The surface this nanobody covers, on a bacteriophage protein from Acinetobacter, is made mostly of loops, with nonpolar side chains lying among charged ones. All structures and outcomes here are computed, and no experiment supports them.

Target: MQLNSKVAVVGQRLKSTPEDVRSMPMAGAGTLNDGQVACDAGDGVRCSVVGGGLRPIGIVVHQHIGKNGSDSSGKEAYQQYDVPPIMRVGRIWVKPAVPITATGGKVYIRTANATTNNPLGSYQTSATDGTELVGATWDCISNADGMAIVQLRGA

Starting binder: QVQLQESGGGLVQAGGSLRLSCAASGSTSGIEIMGWYRQAPGKLRELVAAISSDGHINYADSVKGRFTISRDNAKNTVYLQMNSLKAEDTAVYYCNALDIRGRRYSEYWGQGTQVTVSS

The predicted pose of the binder on its target:
Amino acid sequence: MQLNSKVAVVGQRLKSTPEDVRSMPMAGAGTLNDGQVACDAGDGVRCSVVGGGLRPIGIVVHQHIGKNGSDSSGKEAYQQYDVPPIMRVGRIWVKPAVPITATGGKVYIRTANATTNNPLGSYQTSATDGTELVGATWDCISNADGMAIVQLRGA
Amino acid sequence: QVQLQESGGGLVQAGGSLRLSCAASGSTSGIEIMGWYRQAPGKLRELVAAISSDGHINYADSVKGRFTISRDNAKNTVYLQMNSLKAEDTAVYYCNALDIRGRRYSEYWGQGTQVTVSS
Repeated sequence: MQLNSKVAVVGQRLKSTPEDVRSMPMAGAGTLNDGQVACDAGDGVRCSVVGGGLRPIGIVVHQHIGKNGSDSSGKEAYQQYDVPPIMRVGRIWVKPAVPITATGGKVYIRTANATTNNPLGSYQTSATDGTELVGATWDCISNADGMAIVQLRGA
Repeated sequence: QVQLQESGGGLVQAGGSLRLSCAASGSTSGIEIMGWYRQAPGKLRELVAAISSDGHINYADSVKGRFTISRDNAKNTVYLQMNSLKAEDTAVYYCNALDIRGRRYSEYWGQGTQVTVSS
């Protein structure tokens, strides 16, 4: 089923070849939810939220199960000791903090000088206050709901 | 439900070698990742090396080329061969195991073994 008007869900994966989604043990404080970026927790084994100079490595894939925590808005979220699905290679819907106006550009993750509208871990097109999600590119411009597709190639 | 037993620590001269072992016992079928962390006095615990059940290995930059982690899956035992030891390697070394069951994991730690490198 290939309909151009499908309603996108944050963290929804698109059919892609190649694709690599890994179940990664989550370490540390904080929460991760669908469509958010995950970092290497510093050990090459576990994932974590953005922080402390940690390297972004992938994006949380949408699913309804395995979430044992709650985020700041009260939604179910992954927390320490959960094993979220992290896309390392493939195509996935996200909701950037800024409009995406061109394809092919690098994907940056906000890692400094966070604001309410541009929190740590948000997606942006500028390197300013950001860390590159290595190998990732914008695969479409923003749709009417402010969502866009990221192509991951392995960070 | 998992117990980790370290061995092989001790006092060694700079430039020398030690081999640490950590055997896991109990309900070990879910152990996917085993590794070594270390903690020197006044410092935070840090990763040294980790190895997955399928053989993927990760080392801290400070030990690459000097330390080698290996794993005997049949014995649920991880080894750390530490060569070219330096005074800065002095620490308590802890075995760590991650037991992954479905969508959750449990973390287990050994009691630690002291490694002291004299100059």

Numbering runs sequentially along each chain, without an antibody scheme. The binder's CDR3 meets target P25, M26, I65, G66 and the stretch from Y81 to V83, while its framework reaches target D43 and R46. Each mutant is made from the running best, initially the starting binder, and compared with it.

The first mutant combines L98I and R104Y in CDR3. L98 rests against target P25 and R46, while R104 lies along target Y81 and forms a salt bridge with D82. Predicted affinity decreases sharply. Both new side chains only graze the target, and tyrosine cannot replace the charge pairing. Either substitution could be responsible.

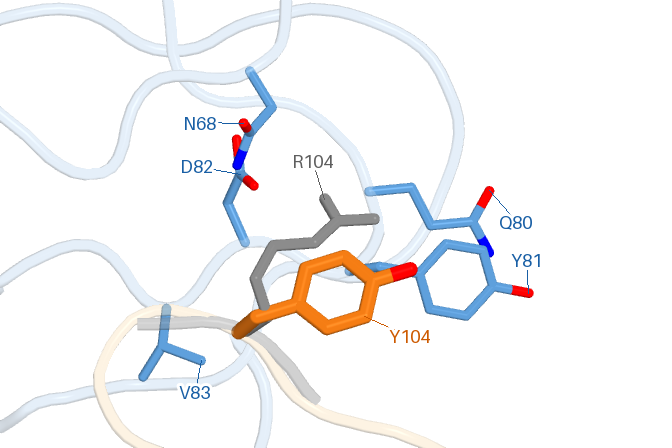
R104Y beside target Y81 and D82, with the old side chain gray, the new one orange and target residues blue. Only one of the repeated predictions is pictured each time, with dashes for its possible hydrogen bonds; a bond that most other predictions lack is treated as absent in the text.

R103S and Y105K come next, also in CDR3. R103 contacts target I65 and G66 and shares a backbone hydrogen bond with V83. Y105 nestles among target P25, M26, Y81 and V83, hydrogen bonding to the M26 backbone and pairing its own backbone with that of Y81. The pair is expected to hurt badly. No reliable complex emerges, perhaps because serine is small and lysine brings charge to a largely nonpolar patch.

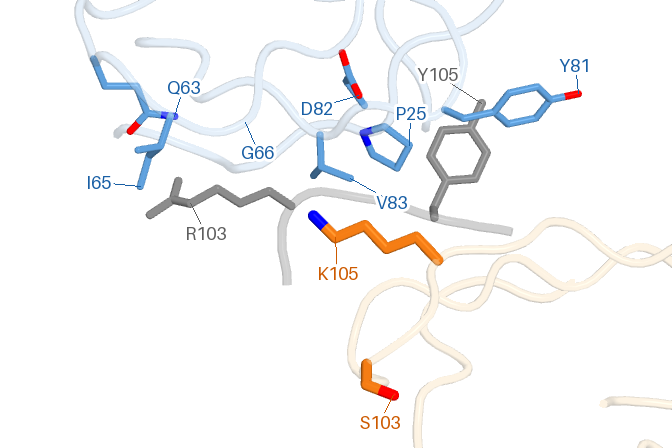
Y105K and R103S, with target P25, I65, Y81 and V83.

L98M alone replaces the leucine touching target P25 and R46 with a longer, flexible side chain. The modelled interaction gets weaker. Methionine adds target V45 and binder I100 settles against V83, but binder R103 loses I65. Gains in one place may be paid for elsewhere in the loop.

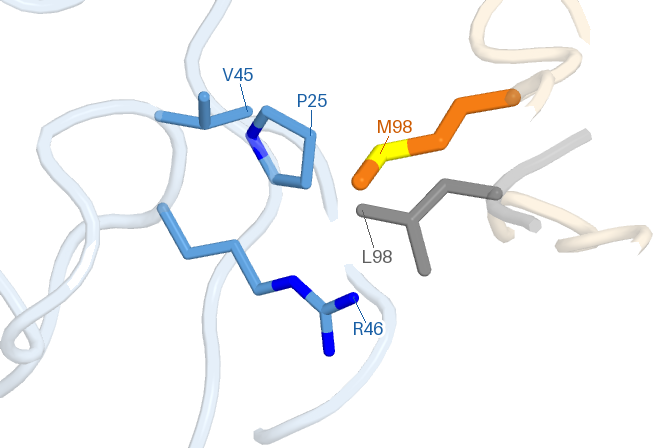
L98M near target P25, V45 and R46.

E32T changes a CDR1 residue with no steady target contact, and accompanying it, I100Y changes a CDR3 residue that brushes target P25 and V83. Together they are predicted to boost binding, and this mutant becomes the running best. Y100 leans on target V83 and binder L47 gains V45, although binder R104 lies less closely against D82. The larger ring plausibly fills space better, but T32, still without a contact, may contribute indirectly.

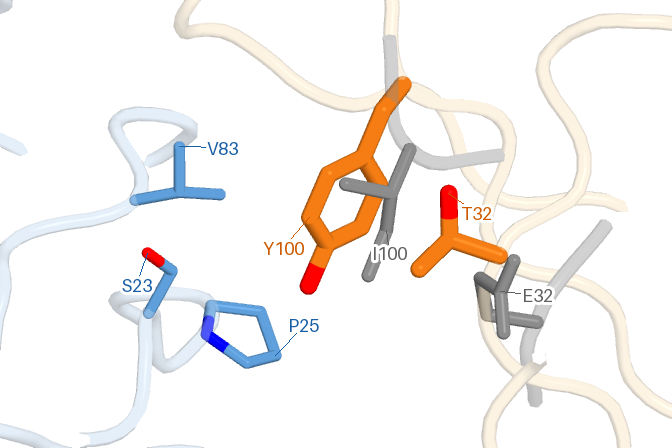
I100Y and E32T, with target S23, P25 and V83.

L98N and R104G are tried together. Here L98 touches target P25, while R104 contacts target N68 and Y81, hydrogen bonds to the Q80 backbone and pairs with D82. The mutant is far inferior by the score, and its placement is uncertain. Losing both a nonpolar contact and a salt bridge probably removes too much support.

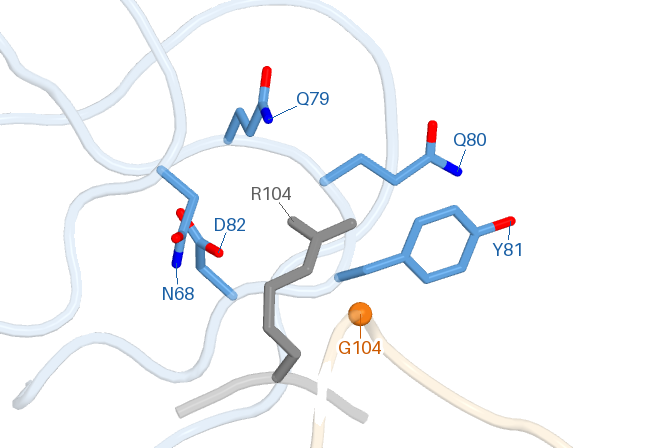
R104G beside target N68, Q80, Y81 and D82.

R103H alters the arginine that lies against target I65 and G66 and shares a backbone hydrogen bond with V83. Predicted affinity increases, so H103 joins the running best. Histidine keeps I65 and G66 but loses the backbone bond. A compact, mostly neutral ring may suit this uncharged spot, though the contacts alone do not explain the gain.

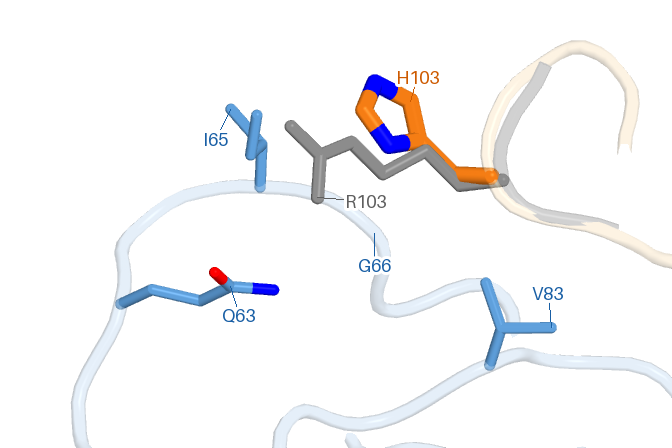
R103H near target I65, G66 and V83.

R104Q removes the charge that pairs with target D82, on a side chain also contacting N68, Q80 and Y81. This is expected to hurt. Glutamine keeps N68 and Y81 and hydrogen bonds to D82, and binder H103 gains the backbone bond to V83. However, binder Y37 and L98 lose contact with target R46, and Y100 slips from S23. A neutral hydrogen bond seems a poor substitute for the salt bridge.

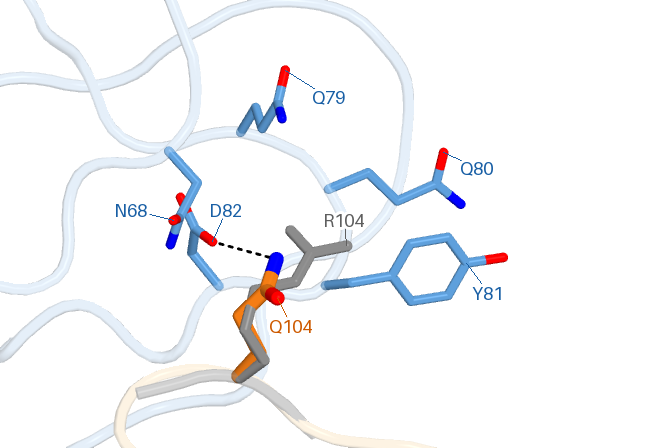
R104Q with target N68, Q80, Y81 and D82.

D54H, at a CDR2 position without steady contact, is paired with Y105F, which removes the hydroxyl from the tyrosine set among target P25, M26, Y81 and V83. The modelled interaction gets much weaker. Phenylalanine retains P25, Y81 and V83 but loses M26, hydrogen bond included, while H54 finds no partner. This suggests that the hydroxyl matters, although D54H cannot be excluded.

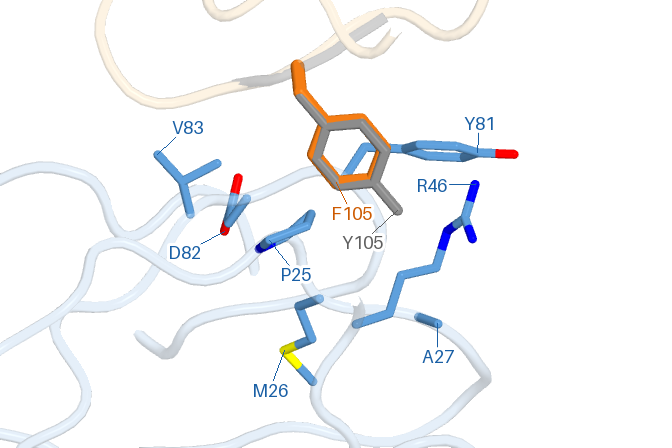
Y105F among target P25, M26, Y81 and V83.

D54G and Y105N revisit the same positions, the aspartate without a target partner and the tyrosine bonded to target M26. They are predicted to diminish binding greatly, and no dependable pose is found. Asparagine can hydrogen bond but probably lacks the reach and surface of tyrosine; the glycine's share is unknown.

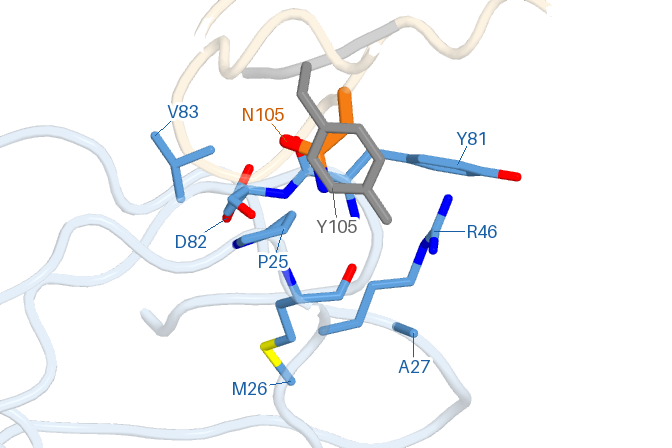
Y105N with target P25, M26 and Y81.

In CDR3, N96W enlarges a residue that just grazes target R46, and Y105W enlarges the ring between target P25 and Y81. Predicted affinity decreases steeply. The binder has no well-defined placement, and either bulky tryptophan might crowd the interface.

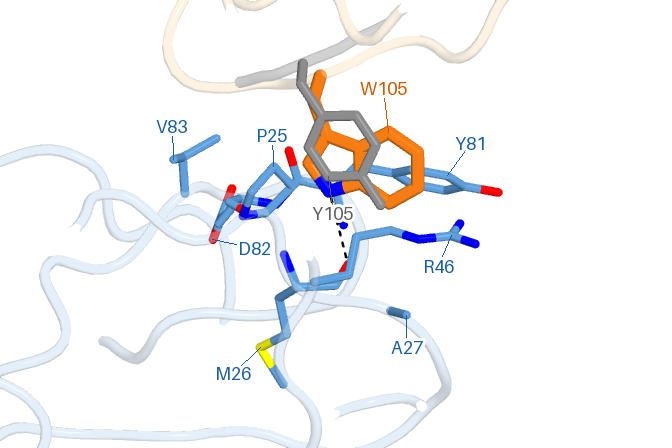
Y105W beside target P25, M26, R46 and Y81.

Y105G, on its own, strips away the side chain touching target P25, M26, Y81 and V83. By the score it is greatly inferior, with no trustworthy complex. Glycine could still make the backbone bond to Y81, so the tyrosine side chain appears to be an anchor.

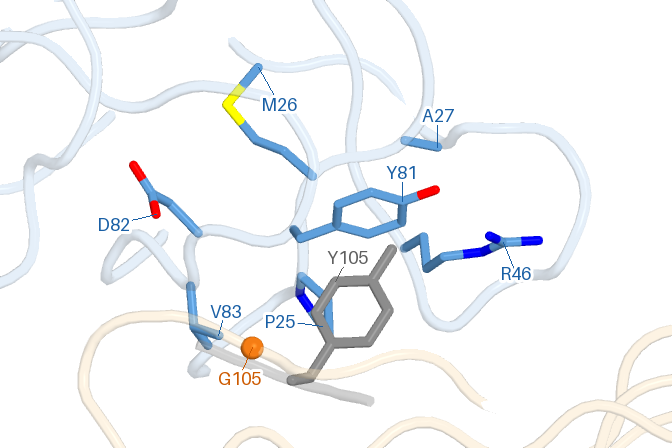
Y105G with target P25, M26, Y81 and V83.

Y105I offers those same target residues a branched, nonpolar side chain. It is expected to hurt severely. The pose is again unresolved, suggesting that hydrophobicity cannot replace a flat ring with a hydroxyl at its tip.

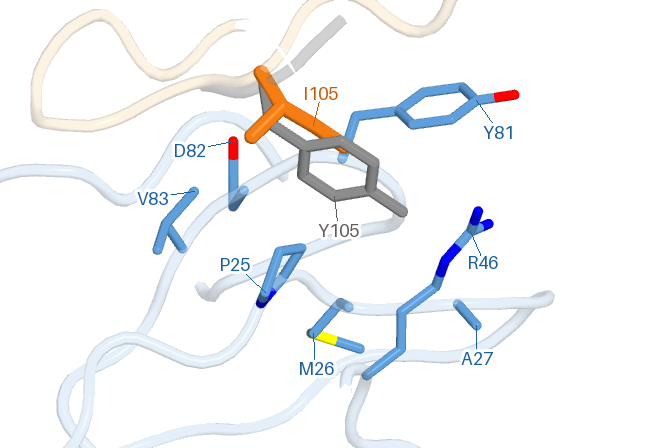
Y105I among target P25, M26, Y81 and V83.

I33L reshapes a CDR1 residue resting on target P25 and V45, while Y105T shortens the side chain that reaches target M26. The modelled interaction becomes far weaker, with no settled binding geometry. Threonine's hydroxyl probably sits too near its backbone to stand in for tyrosine's, and the effect of I33L cannot be separated.

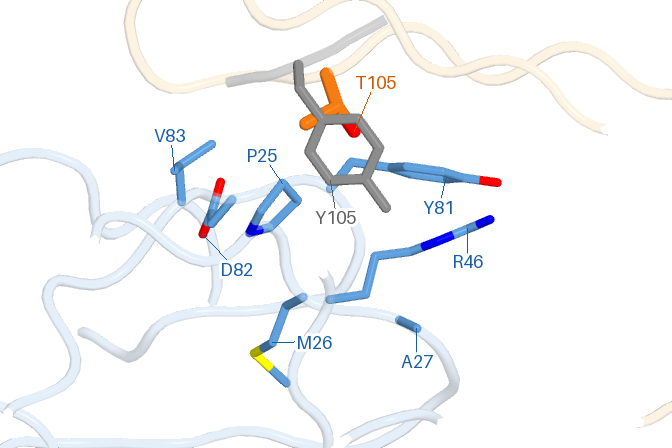
Y105T near target P25, M26 and Y81.

Y100K replaces a ring that now contacts target S23 and V83 and hydrogen bonds to the S23 backbone. It is predicted to diminish binding substantially. Lysine still touches V83 and hydrogen bonds to S23, and small contacts appear elsewhere, so the contacts explain little of the drop. A broad, neutral ring may simply cover this surface better than a charged chain.

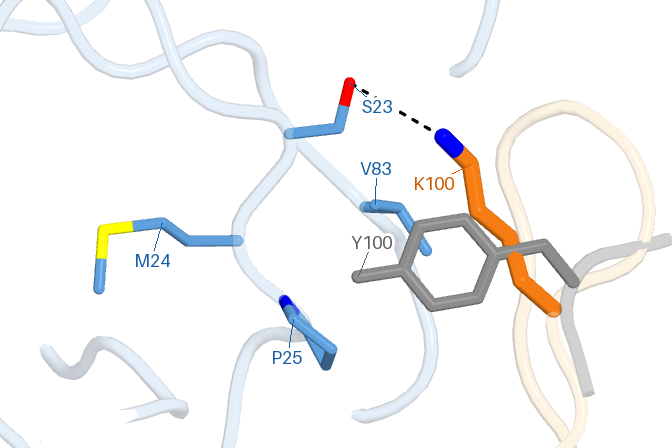
Y100K with target S23, P25 and V83.

I33Y puts a ring where isoleucine meets target P25 and V45, and Y105P replaces the tyrosine whose backbone pairs with target Y81. The result is far inferior by the score, and the model cannot place it reliably. Proline lacks both the aromatic ring and a backbone NH, and Y33 may add crowding.

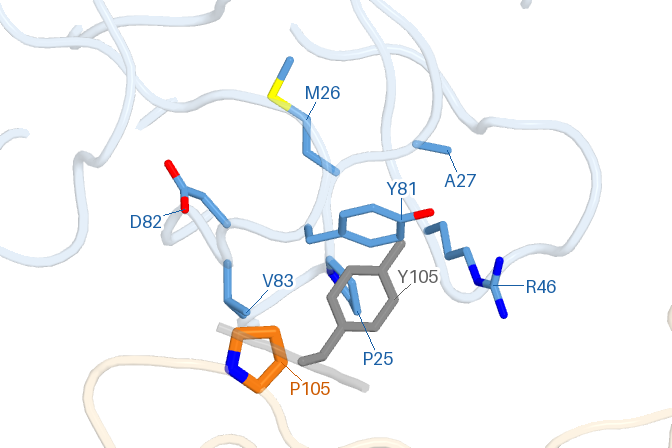
Y105P beside target P25, M26 and Y81.

L98M returns, now with D99R. L98 touches target P25 and R46, and its CDR3 neighbour D99 has no steady target contact. The combination is expected to help and is carried forward as the running best. M98 again adds target V45, while R99 finds no lasting partner. Since L98M alone was unfavorable earlier, the difference may come from the charge reversal or from the substitutions adopted in between.

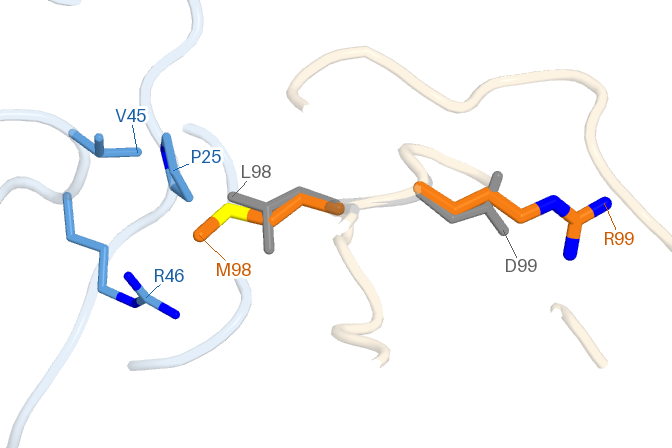
L98M and D99R, with target P25, V45 and R46.

R104N shortens and neutralizes the side chain spanning target N68, Q80, Y81 and D82. Predicted affinity decreases. Asparagine makes only glancing contacts, and binder Y100 loosens from target S23, although H103 gains the backbone bond to V83. As with glutamine, arginine's length and charge are probably what is missing.

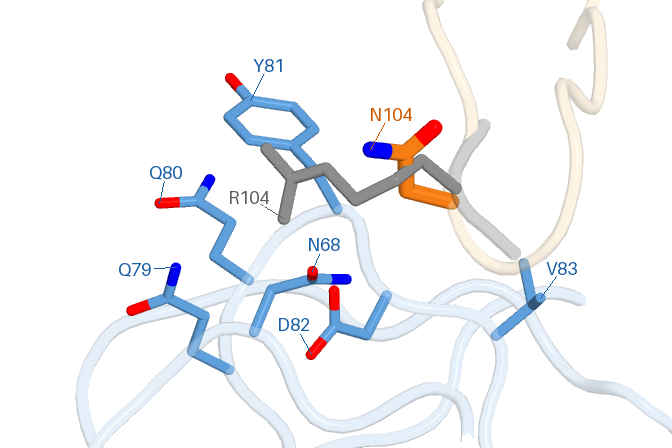
R104N with target N68, Y81, D82 and V83.

Y105Q sets a flexible amide where the tyrosine meets target P25, M26, Y81 and V83. The modelled interaction gets dramatically weaker, and no convincing pose remains. Hydrogen-bonding ability without the ring seems insufficient.

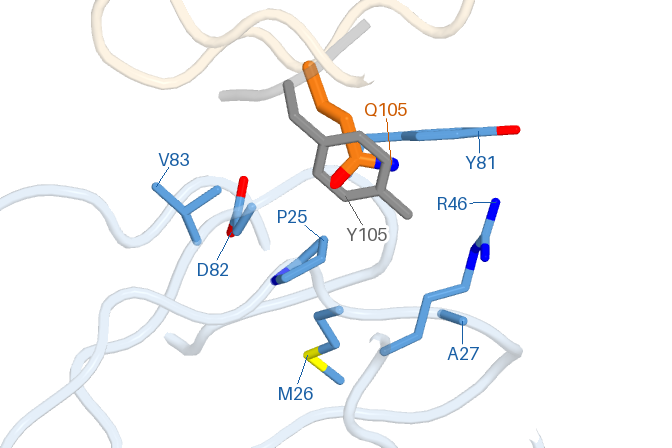
Y105Q among target P25, M26, Y81 and V83.

The best design overall carries E32T, L98M, D99R, I100Y and R103H. It is far superior to the start by the score, and its interface is predicted with confidence.

Final binder: QVQLQESGGGLVQAGGSLRLSCAASGSTSGITIMGWYRQAPGKLRELVAAISSDGHINYADSVKGRFTISRDNAKNTVYLQMNSLKAEDTAVYYCNAMRYRGHRYSEYWGQGTQVTVSS

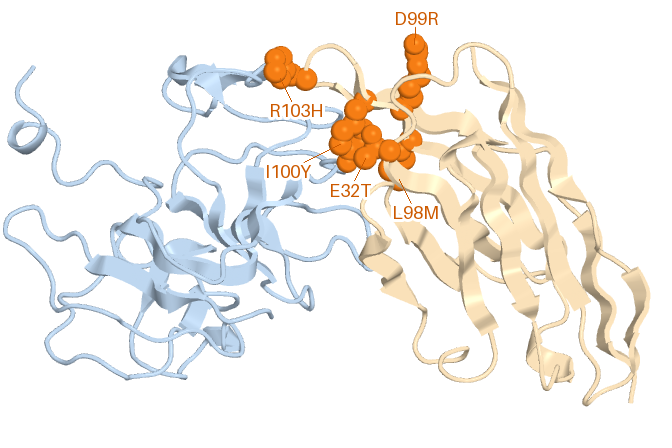
The final complex, with the target pale blue, the binder pale orange and side chains that differ from the start as orange spheres.

For this target, the predictions favor a tyrosine at binder position 105 above all, its ring among target P25, M26, Y81 and V83 and its hydroxyl available to the M26 backbone. They favor arginine at 104 for target D82, tyrosine at 100 over target S23 and V83, and histidine at 103 against target I65 and G66. Position 98 appears to want a nonpolar side chain near target P25, with methionine favored only in the later design alongside R99.

Around this core, binder I33 and L47 cover target V45, Y37 hydrogen bonds to target D43 and R46, and E107 forms a salt bridge with R46. In CDR2, H56 meets target R22 and N58 bonds to the G44 backbone. None of these supporting positions was varied alone, so their preferences remain open. The predictions argue against replacing Y105, neutralizing R104 or putting lysine at 100, and against assuming that an added contact means a better design.